Substitutions in a minibinder against a TusA family sulfurtransferase

Target, sulfurtransferase TusA family protein: MATPEELSQLTPEKKVDARGTPCPGPLLEVKRAITSLSIGGVMELLSADESTNKDVPRWAKKMGHEYLGVVEEAGYWRIFVKRGK

Starting binder: SNNLSPAGRSPRAKVLIKEVMAKARKLMRTVRGIADPGAKGMSAKAAKALRKELEKQSLAELEDFIRTLNQ

Predicted starting complex, target first:
């Protein structure tokens, strides 16, 4: 799992802002966006719903993607996922 | 004007929203059941909130969610 500093240096292929959406909205947005990435490409998700921090890693592992980590901001999280397949 | 308008009243939109809701419940049961087999996948409050949000979506957006959830 990457450090916040390492994550902040990435240039995601796609950034998805889901901060206006409660659970399960942020996970649905990740699932929708991940198919538009290259295999090995990285996306960044913004979520203000704390449950996203557990839901996304579990989903990513199950689907064969890679959860890279999270950067905590004031009132929201920046979650990074790499497409595995 | 249909693609960008809220879709919540049309018969087609109602069918699509019902399908998105069912697939979202299944997704959340799967994801949360990994860590807690007894956990509910989606609370009644979360389901109500999701339905309200989907009623704001266009038909094109709802169709895109269905396509994605079927993958």
């Amino acid at each position: 799992m990457a450090t916040p500093e390492e994550l902040s240096q990435l240039t995601p292929e796609k950034k998805v802002d889901a901060r206006g959406t409660p659970c399960p909205g942020p996970l649905l947005e990740v699932k929708r966006a991940i198919t538009s990435l290259s295999i090995g490409g990285v996306m960044e998700l913004l979520s203000a719903d704390e449950s996203t921090n557990k839901d996304v890693p579990r989903w990513a592992k199950k689907m064969g993607h890679e959860y890279l980590g999270v950067v905590e901001e004031a009132g929201y999280w920046r979650i990074f996922v790499k497409r595995g397949k | 004007s249909n693609n960008l308008s809220p879709a919540g009243r049309s018969p087609r939109a109602k069918v699509l929203i019902k399908e998105v809701m069912a697939k979202a419940r299944k997704l959340m049961r799967t994801v949360r059941g990994i860590a807690d087999p007894g956990a509910k996948g989606m609370s009644a409050k979360a389901a109500k909130a999701l339905r309200k949000e989907l009623e704001k979506q266009s038909l094109a957006e709802l169709e895109d969610f269905i396509r994605t959830l079927n993958q």

All structures and effects on binding described here are computed predictions, not measurements.

1. Is I34Q predicted to hurt binding to the target? No, it is essentially neutral. I34 lies in a binder loop and has no steady contact with the target, while glutamine there rests against the target's K62. A polar side chain is a reasonable neighbour for lysine, but the added contact brings no clear benefit. The starting binder remains the template, meaning the best design so far, from which the next variant is made.

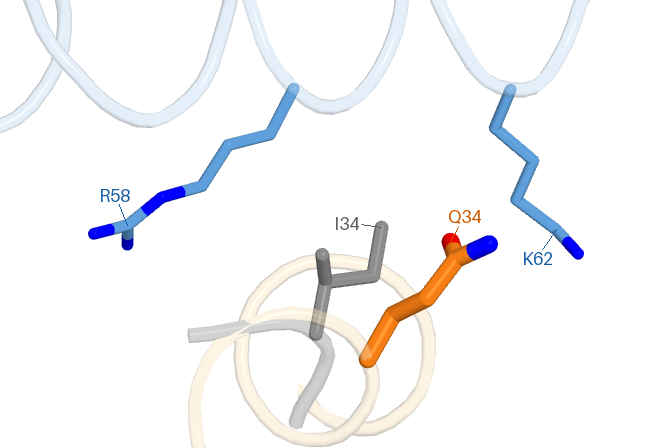
I34Q beside target R58 and K62, with the old side chain in gray, the new one in orange and target residues in blue. These views use one predicted model apiece and draw its polar contacts as dashes; the description keeps to bonds found in a majority of the models.

2. How does M28W/F65H affect modelled recognition of the target? Recognition suffers. In binder helix 1, M28 touches target P24, L27 and D55, whereas tryptophan reaches only C23 and P24. In helix 3, histidine keeps the contacts of F65 with target L28 and R32 and adds a hydrogen bond to E29. The lost methionine contacts may outweigh that bond, although this pair cannot separate the two effects. Neither substitution is kept.

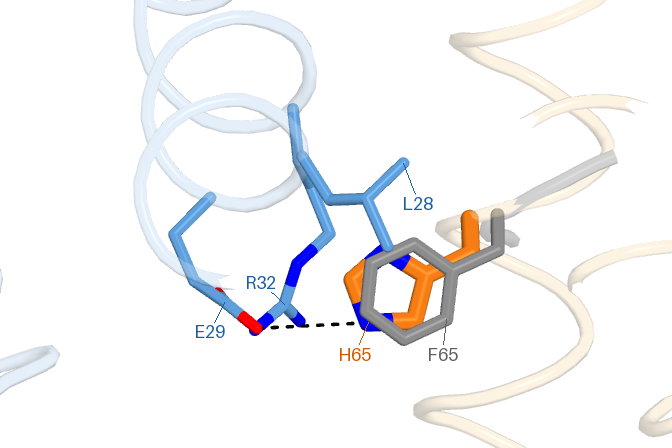
F65H with target L28, E29 and R32.

3. What does V31W/L50M do to predicted affinity? It reduces it sharply. In the template, V31 of helix 1 sits against target D55 and W59, and L50 of helix 2 against target P24 and L28. The variant cannot be placed reliably on the target, so its contacts are unknown. Tryptophan may be too bulky for the space that valine fills, but the methionine could also contribute. The template stands.

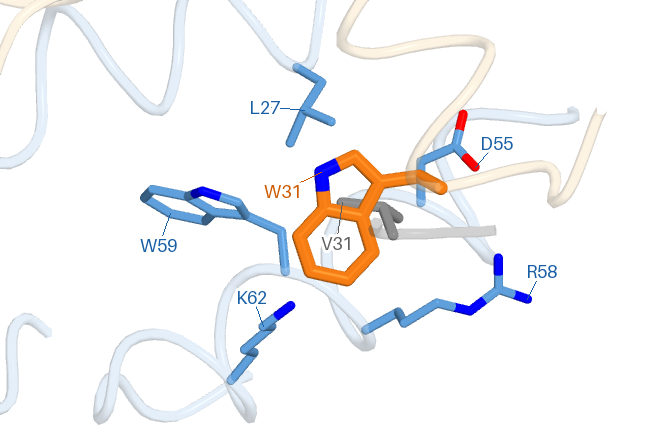
V31W with target L27, D55, R58, W59 and K62.

4. Would A35P be expected to weaken binding? No, it makes little difference. Neither alanine nor proline at this binder loop position holds a steady contact with the target. Proline restricts the backbone, and the loop appears to accept that restriction without profiting from it. The template keeps A35.

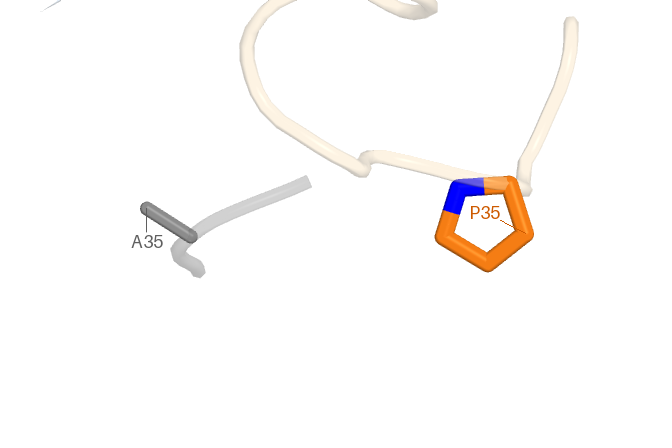
A35P, with the old binder laid onto the new pose and no target residue near enough to draw.

5. What effect does L69Y have on predicted recognition? Recognition looks essentially the same. Like leucine, tyrosine in helix 3 lies against target L28 and K31, and it adds a backbone hydrogen bond with K31. Its binder neighbour T68 gains a hydrogen bond to target R32 but loses its contact with K31. These and other small shifts seem to balance, and L69 stays.

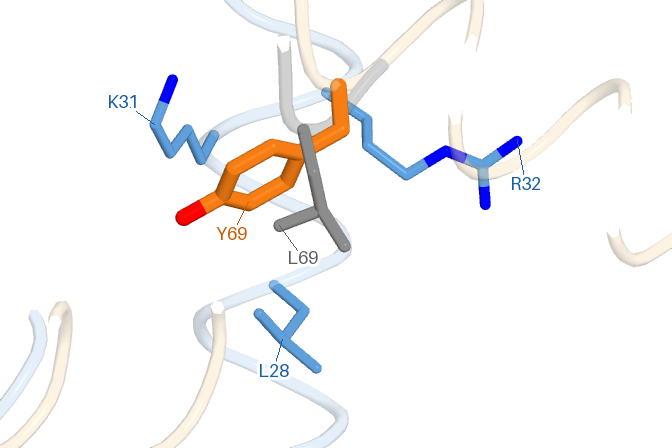
L69Y with target L28, K31 and R32, the old binder laid onto the new pose.

6. Does E53Y harm binding in the model? No, it actually helps. E53 in helix 2 has no consistent partner on the target, while tyrosine packs against target T21 and forms a hydrogen bond to E29. The ring offers a broad packing surface, and removing a negative charge near the target's glutamate probably helps too. The gain comes even though binder M28 and T68 give up some contacts. E53Y enters the template.

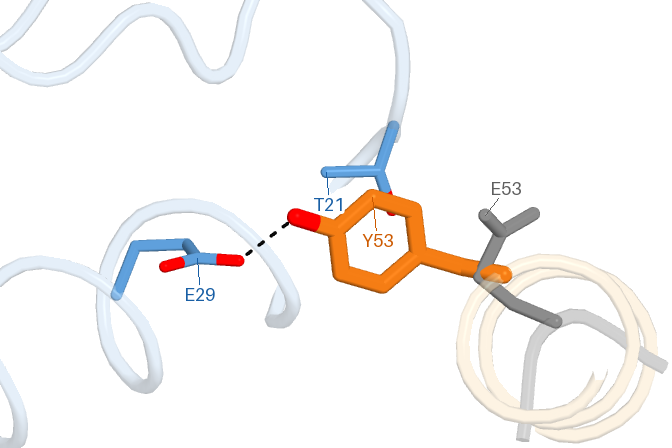
E53Y with target T21 and E29.

7. How well is the binder predicted to recognise the target with V20F? About as well as before. V20 in helix 1 only grazes target L28, and the larger phenylalanine makes full contact with it. Binder F65, however, loses its own contact with that leucine, so one ring may simply be replacing another on the same hydrophobic surface. The template is unchanged.

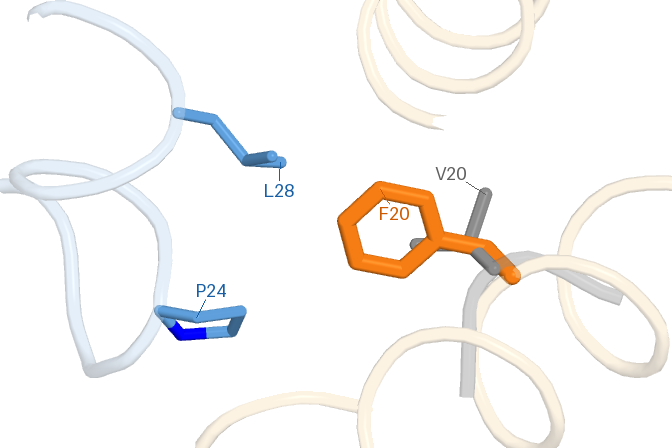
V20F with target P24 and L28, the old binder laid onto the new pose.

8. What does A46G do to computed affinity? It leaves it about where it was. This helix 2 position lies at the fringe of target C23 with either residue, so the alanine methyl group seems to contribute little. Glycine generally makes helices less stable, but no clear penalty appears here. A46 is retained.

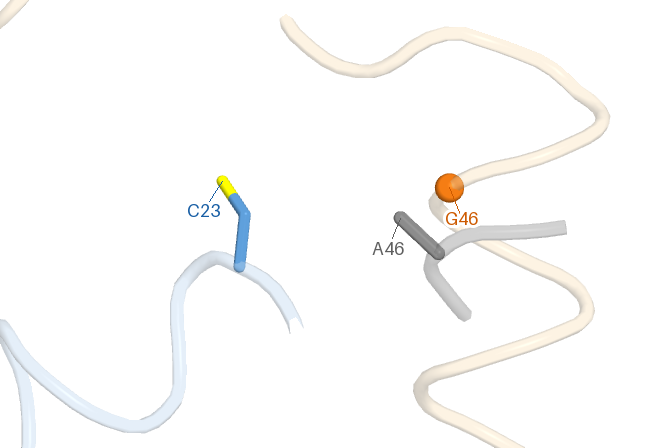
A46G beside target C23.

9. Is M28F expected to cost any binding? No, it is essentially neutral. In the current template, M28 rests on target P24, and phenylalanine covers both P24 and C23. Elsewhere, binder Y53 picks up a contact with target G20. A single aromatic ring apparently fits beside this target loop, though no better than the flexible methionine, which stays.

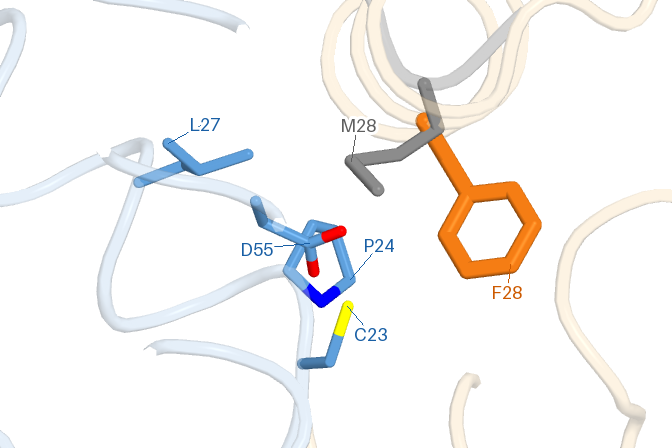
M28F with target C23, P24, L27 and D55.

10. How does modelled recognition respond to E61W/L69Q? It suffers badly. Both positions are in helix 3, where E61 only brushes target R32 and L69 lies against target L28 and K31. No dependable bound arrangement emerges for the variant. A polar glutamine may serve the target's leucine poorly, or the large tryptophan may disturb the fit, but neither explanation is isolated. Both substitutions are dropped.

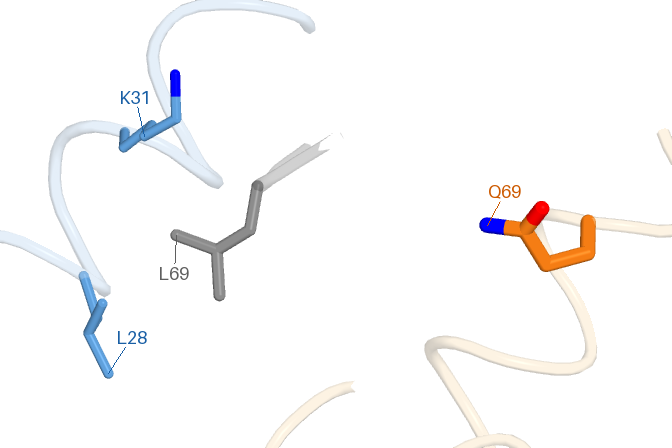
L69Q with target L28 and K31, the variant laid onto the earlier design's pose.

11. What happens to predicted affinity with R32H? It falls. The binder's R32, in helix 1, forms a salt bridge with target D55, and histidine replaces this with a hydrogen bond. Histidine is shorter and mostly uncharged at neutral pH, which suggests that the aspartate is better served by a long, positively charged partner. The template keeps its arginine.

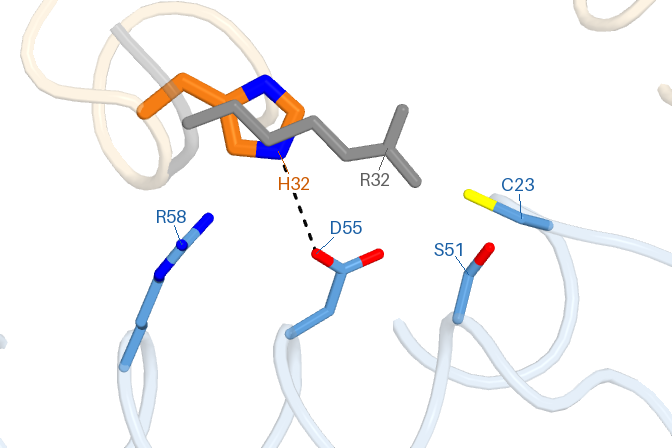
Binder R32H with target C23, S51, D55 and R58.

12. Does L69F hurt predicted binding? Yes, binding suffers. Phenylalanine touches the same target residues as leucine, L28 and K31, so the contacts alone do not explain the loss. One possibility is that a rigid ring fits less well here, and that the tyrosine of variant 5 makes up for it through the hydrogen bonds gained in that variant. L69 remains.

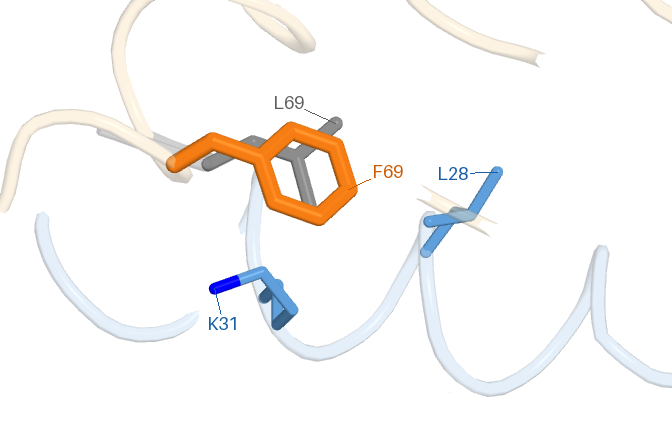
L69F with target L28 and K31.

13. What is the effect of L50A on recognition in the model? Recognition improves. Leucine in helix 2 presses on target P24 and L28, while alanine only skims P22 and C23. Meanwhile binder M28 regains target L27 and D55, and binder R32 adds a hydrogen bond to target S51. Removing the branched side chain may let helix 1 settle more closely, so the benefit seems to arise away from the substitution. L50A joins E53Y in the template.

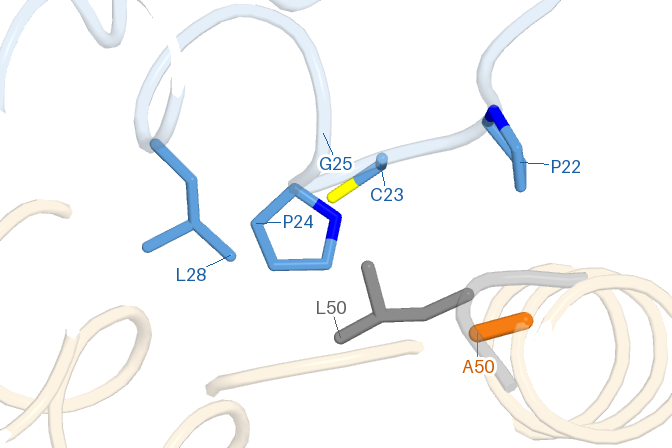
L50A with target P22, C23, P24, G25 and L28.

14. What does M28W alone do to expected affinity? It reduces it greatly. Methionine now spans target C23, P24, L27 and D55, and tryptophan keeps only C23 and P24. Binder R32 also loses its hydrogen bond to target S51 and lies near the like charge of target R58. The bulky indole probably cannot follow methionine's path between the target's loop and helices, which would also fit variant 2. M28 is kept.

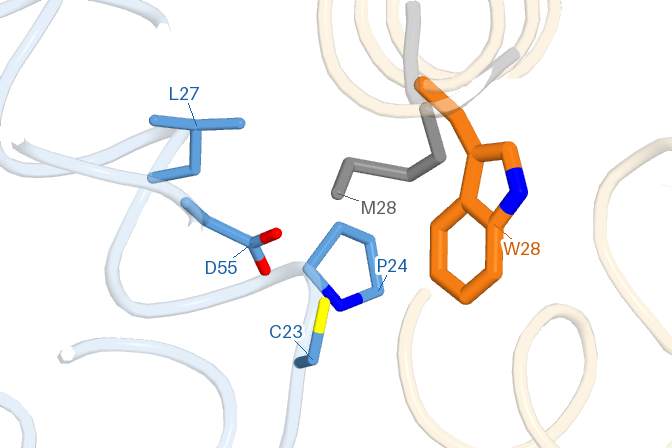
M28W with target C23, P24, L27 and D55.

15. Is L69T/Q71Y predicted to impair binding? Yes, severely. L69 in helix 3 rests on target L28, whereas the shorter threonine makes only a glancing contact with K31. At the binder's C terminus, Q71 has a backbone hydrogen bond with target K31, and tyrosine lies against M63 instead. Losing hydrophobic cover for target L28 is a plausible cause, as in variant 10, but again a second substitution clouds the attribution. The template stands.

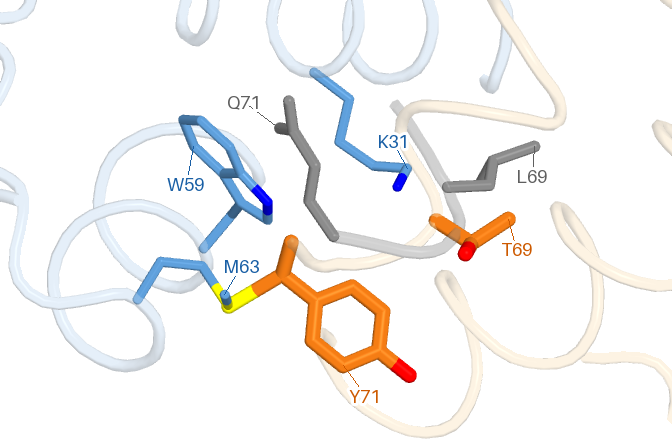
Q71Y and L69T with target K31, W59 and M63, the old binder laid onto the new pose.

16. How does T68K change computed recognition of the target? Recognition worsens. T68 in helix 3 nestles against target L28, K31 and R32, with a backbone hydrogen bond to K31. Lysine gains a salt bridge to target E29, but it loses K31 and brings a positive charge close to target R32. The repulsion and lost contacts appear to cost more than the new ion pair returns. T68 stays.

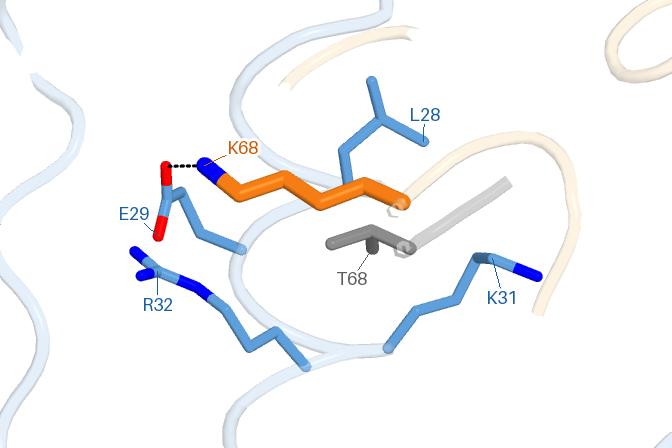
T68K with target L28, E29, K31 and R32.

17. What does Y53R/D64E do to modelled affinity? It lowers it. Y53 now lies against target T21 and P22. Arginine keeps T21, forms a hydrogen bond to it and pairs with target E29, but gives up P22. In helix 3, the salt bridge from D64 to target R32 becomes a simple packing contact with glutamate, despite the unchanged charge. Either loss could be responsible, and neither substitution is carried forward.

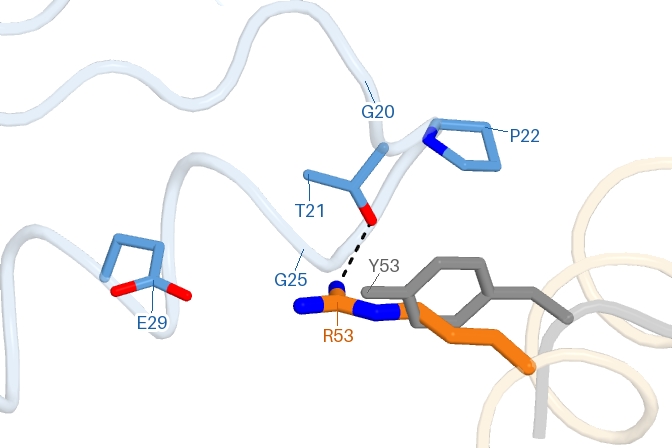
Y53R with target G20, T21, P22, G25 and E29.

18. Would T30E/A50F be expected to hurt binding? No, it helps. T30 in helix 1 contacts target K62, which glutamate scarcely reaches. In helix 2, phenylalanine lies across target P22, C23 and P24, where alanine makes only marginal contact. Aromatic rings pack well against prolines, so this one may suit the loop in a way that the original branched leucine does not. That makes A50F the likelier contributor, though it is not tested alone. Both substitutions are kept.

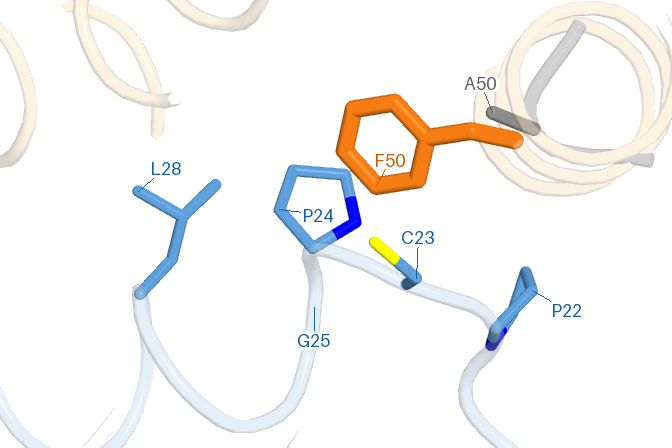
A50F with target P22, C23, P24, G25 and L28.

The best design overall differs from the start by T30E/L50F/E53Y. It is predicted to bind far better than the starting binder, and its interface is modelled with confidence.

Its sequence is: SNNLSPAGRSPRAKVLIKEVMAKARKLMREVRGIADPGAKGMSAKAAKAFRKYLEKQSLAELEDFIRTLNQ

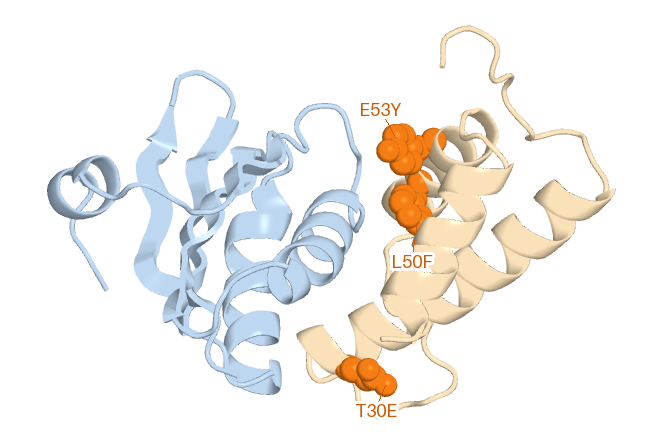
The whole final complex, with the target in pale blue, the binder in pale orange and the side chains that differ from the start as orange spheres.

The predictions favor a binder that covers the target loop from T21 to P24 with aromatic side chains from helix 2: tyrosine at position 53 and, in the company of T30E, phenylalanine at 50. Shape seems to matter more than size at binder position 50, since even alanine does better than leucine.

In helix 1, they favor a flexible methionine at 28 reaching target P24, L27 and D55, although phenylalanine is tolerated. The best design also keeps a compact valine at 31 against target D55 and W59, and arginine at 32 paired with D55. In helix 3, it keeps D64 paired with target R32, T68 against target K31 and R32, and the hydrophobic F65 and L69 over target L28.

On the binder, the predictions argue against tryptophan at 28, histidine at 32, lysine at 68 and phenylalanine at 69. Tryptophan at 31 and glutamine or threonine at 69 are also suspect, though each appears only alongside another substitution. The changes tried at binder positions 20, 34, 35 and 46 matter little. Throughout, a new contact is best judged together with what the rest of the interface gives up to make it.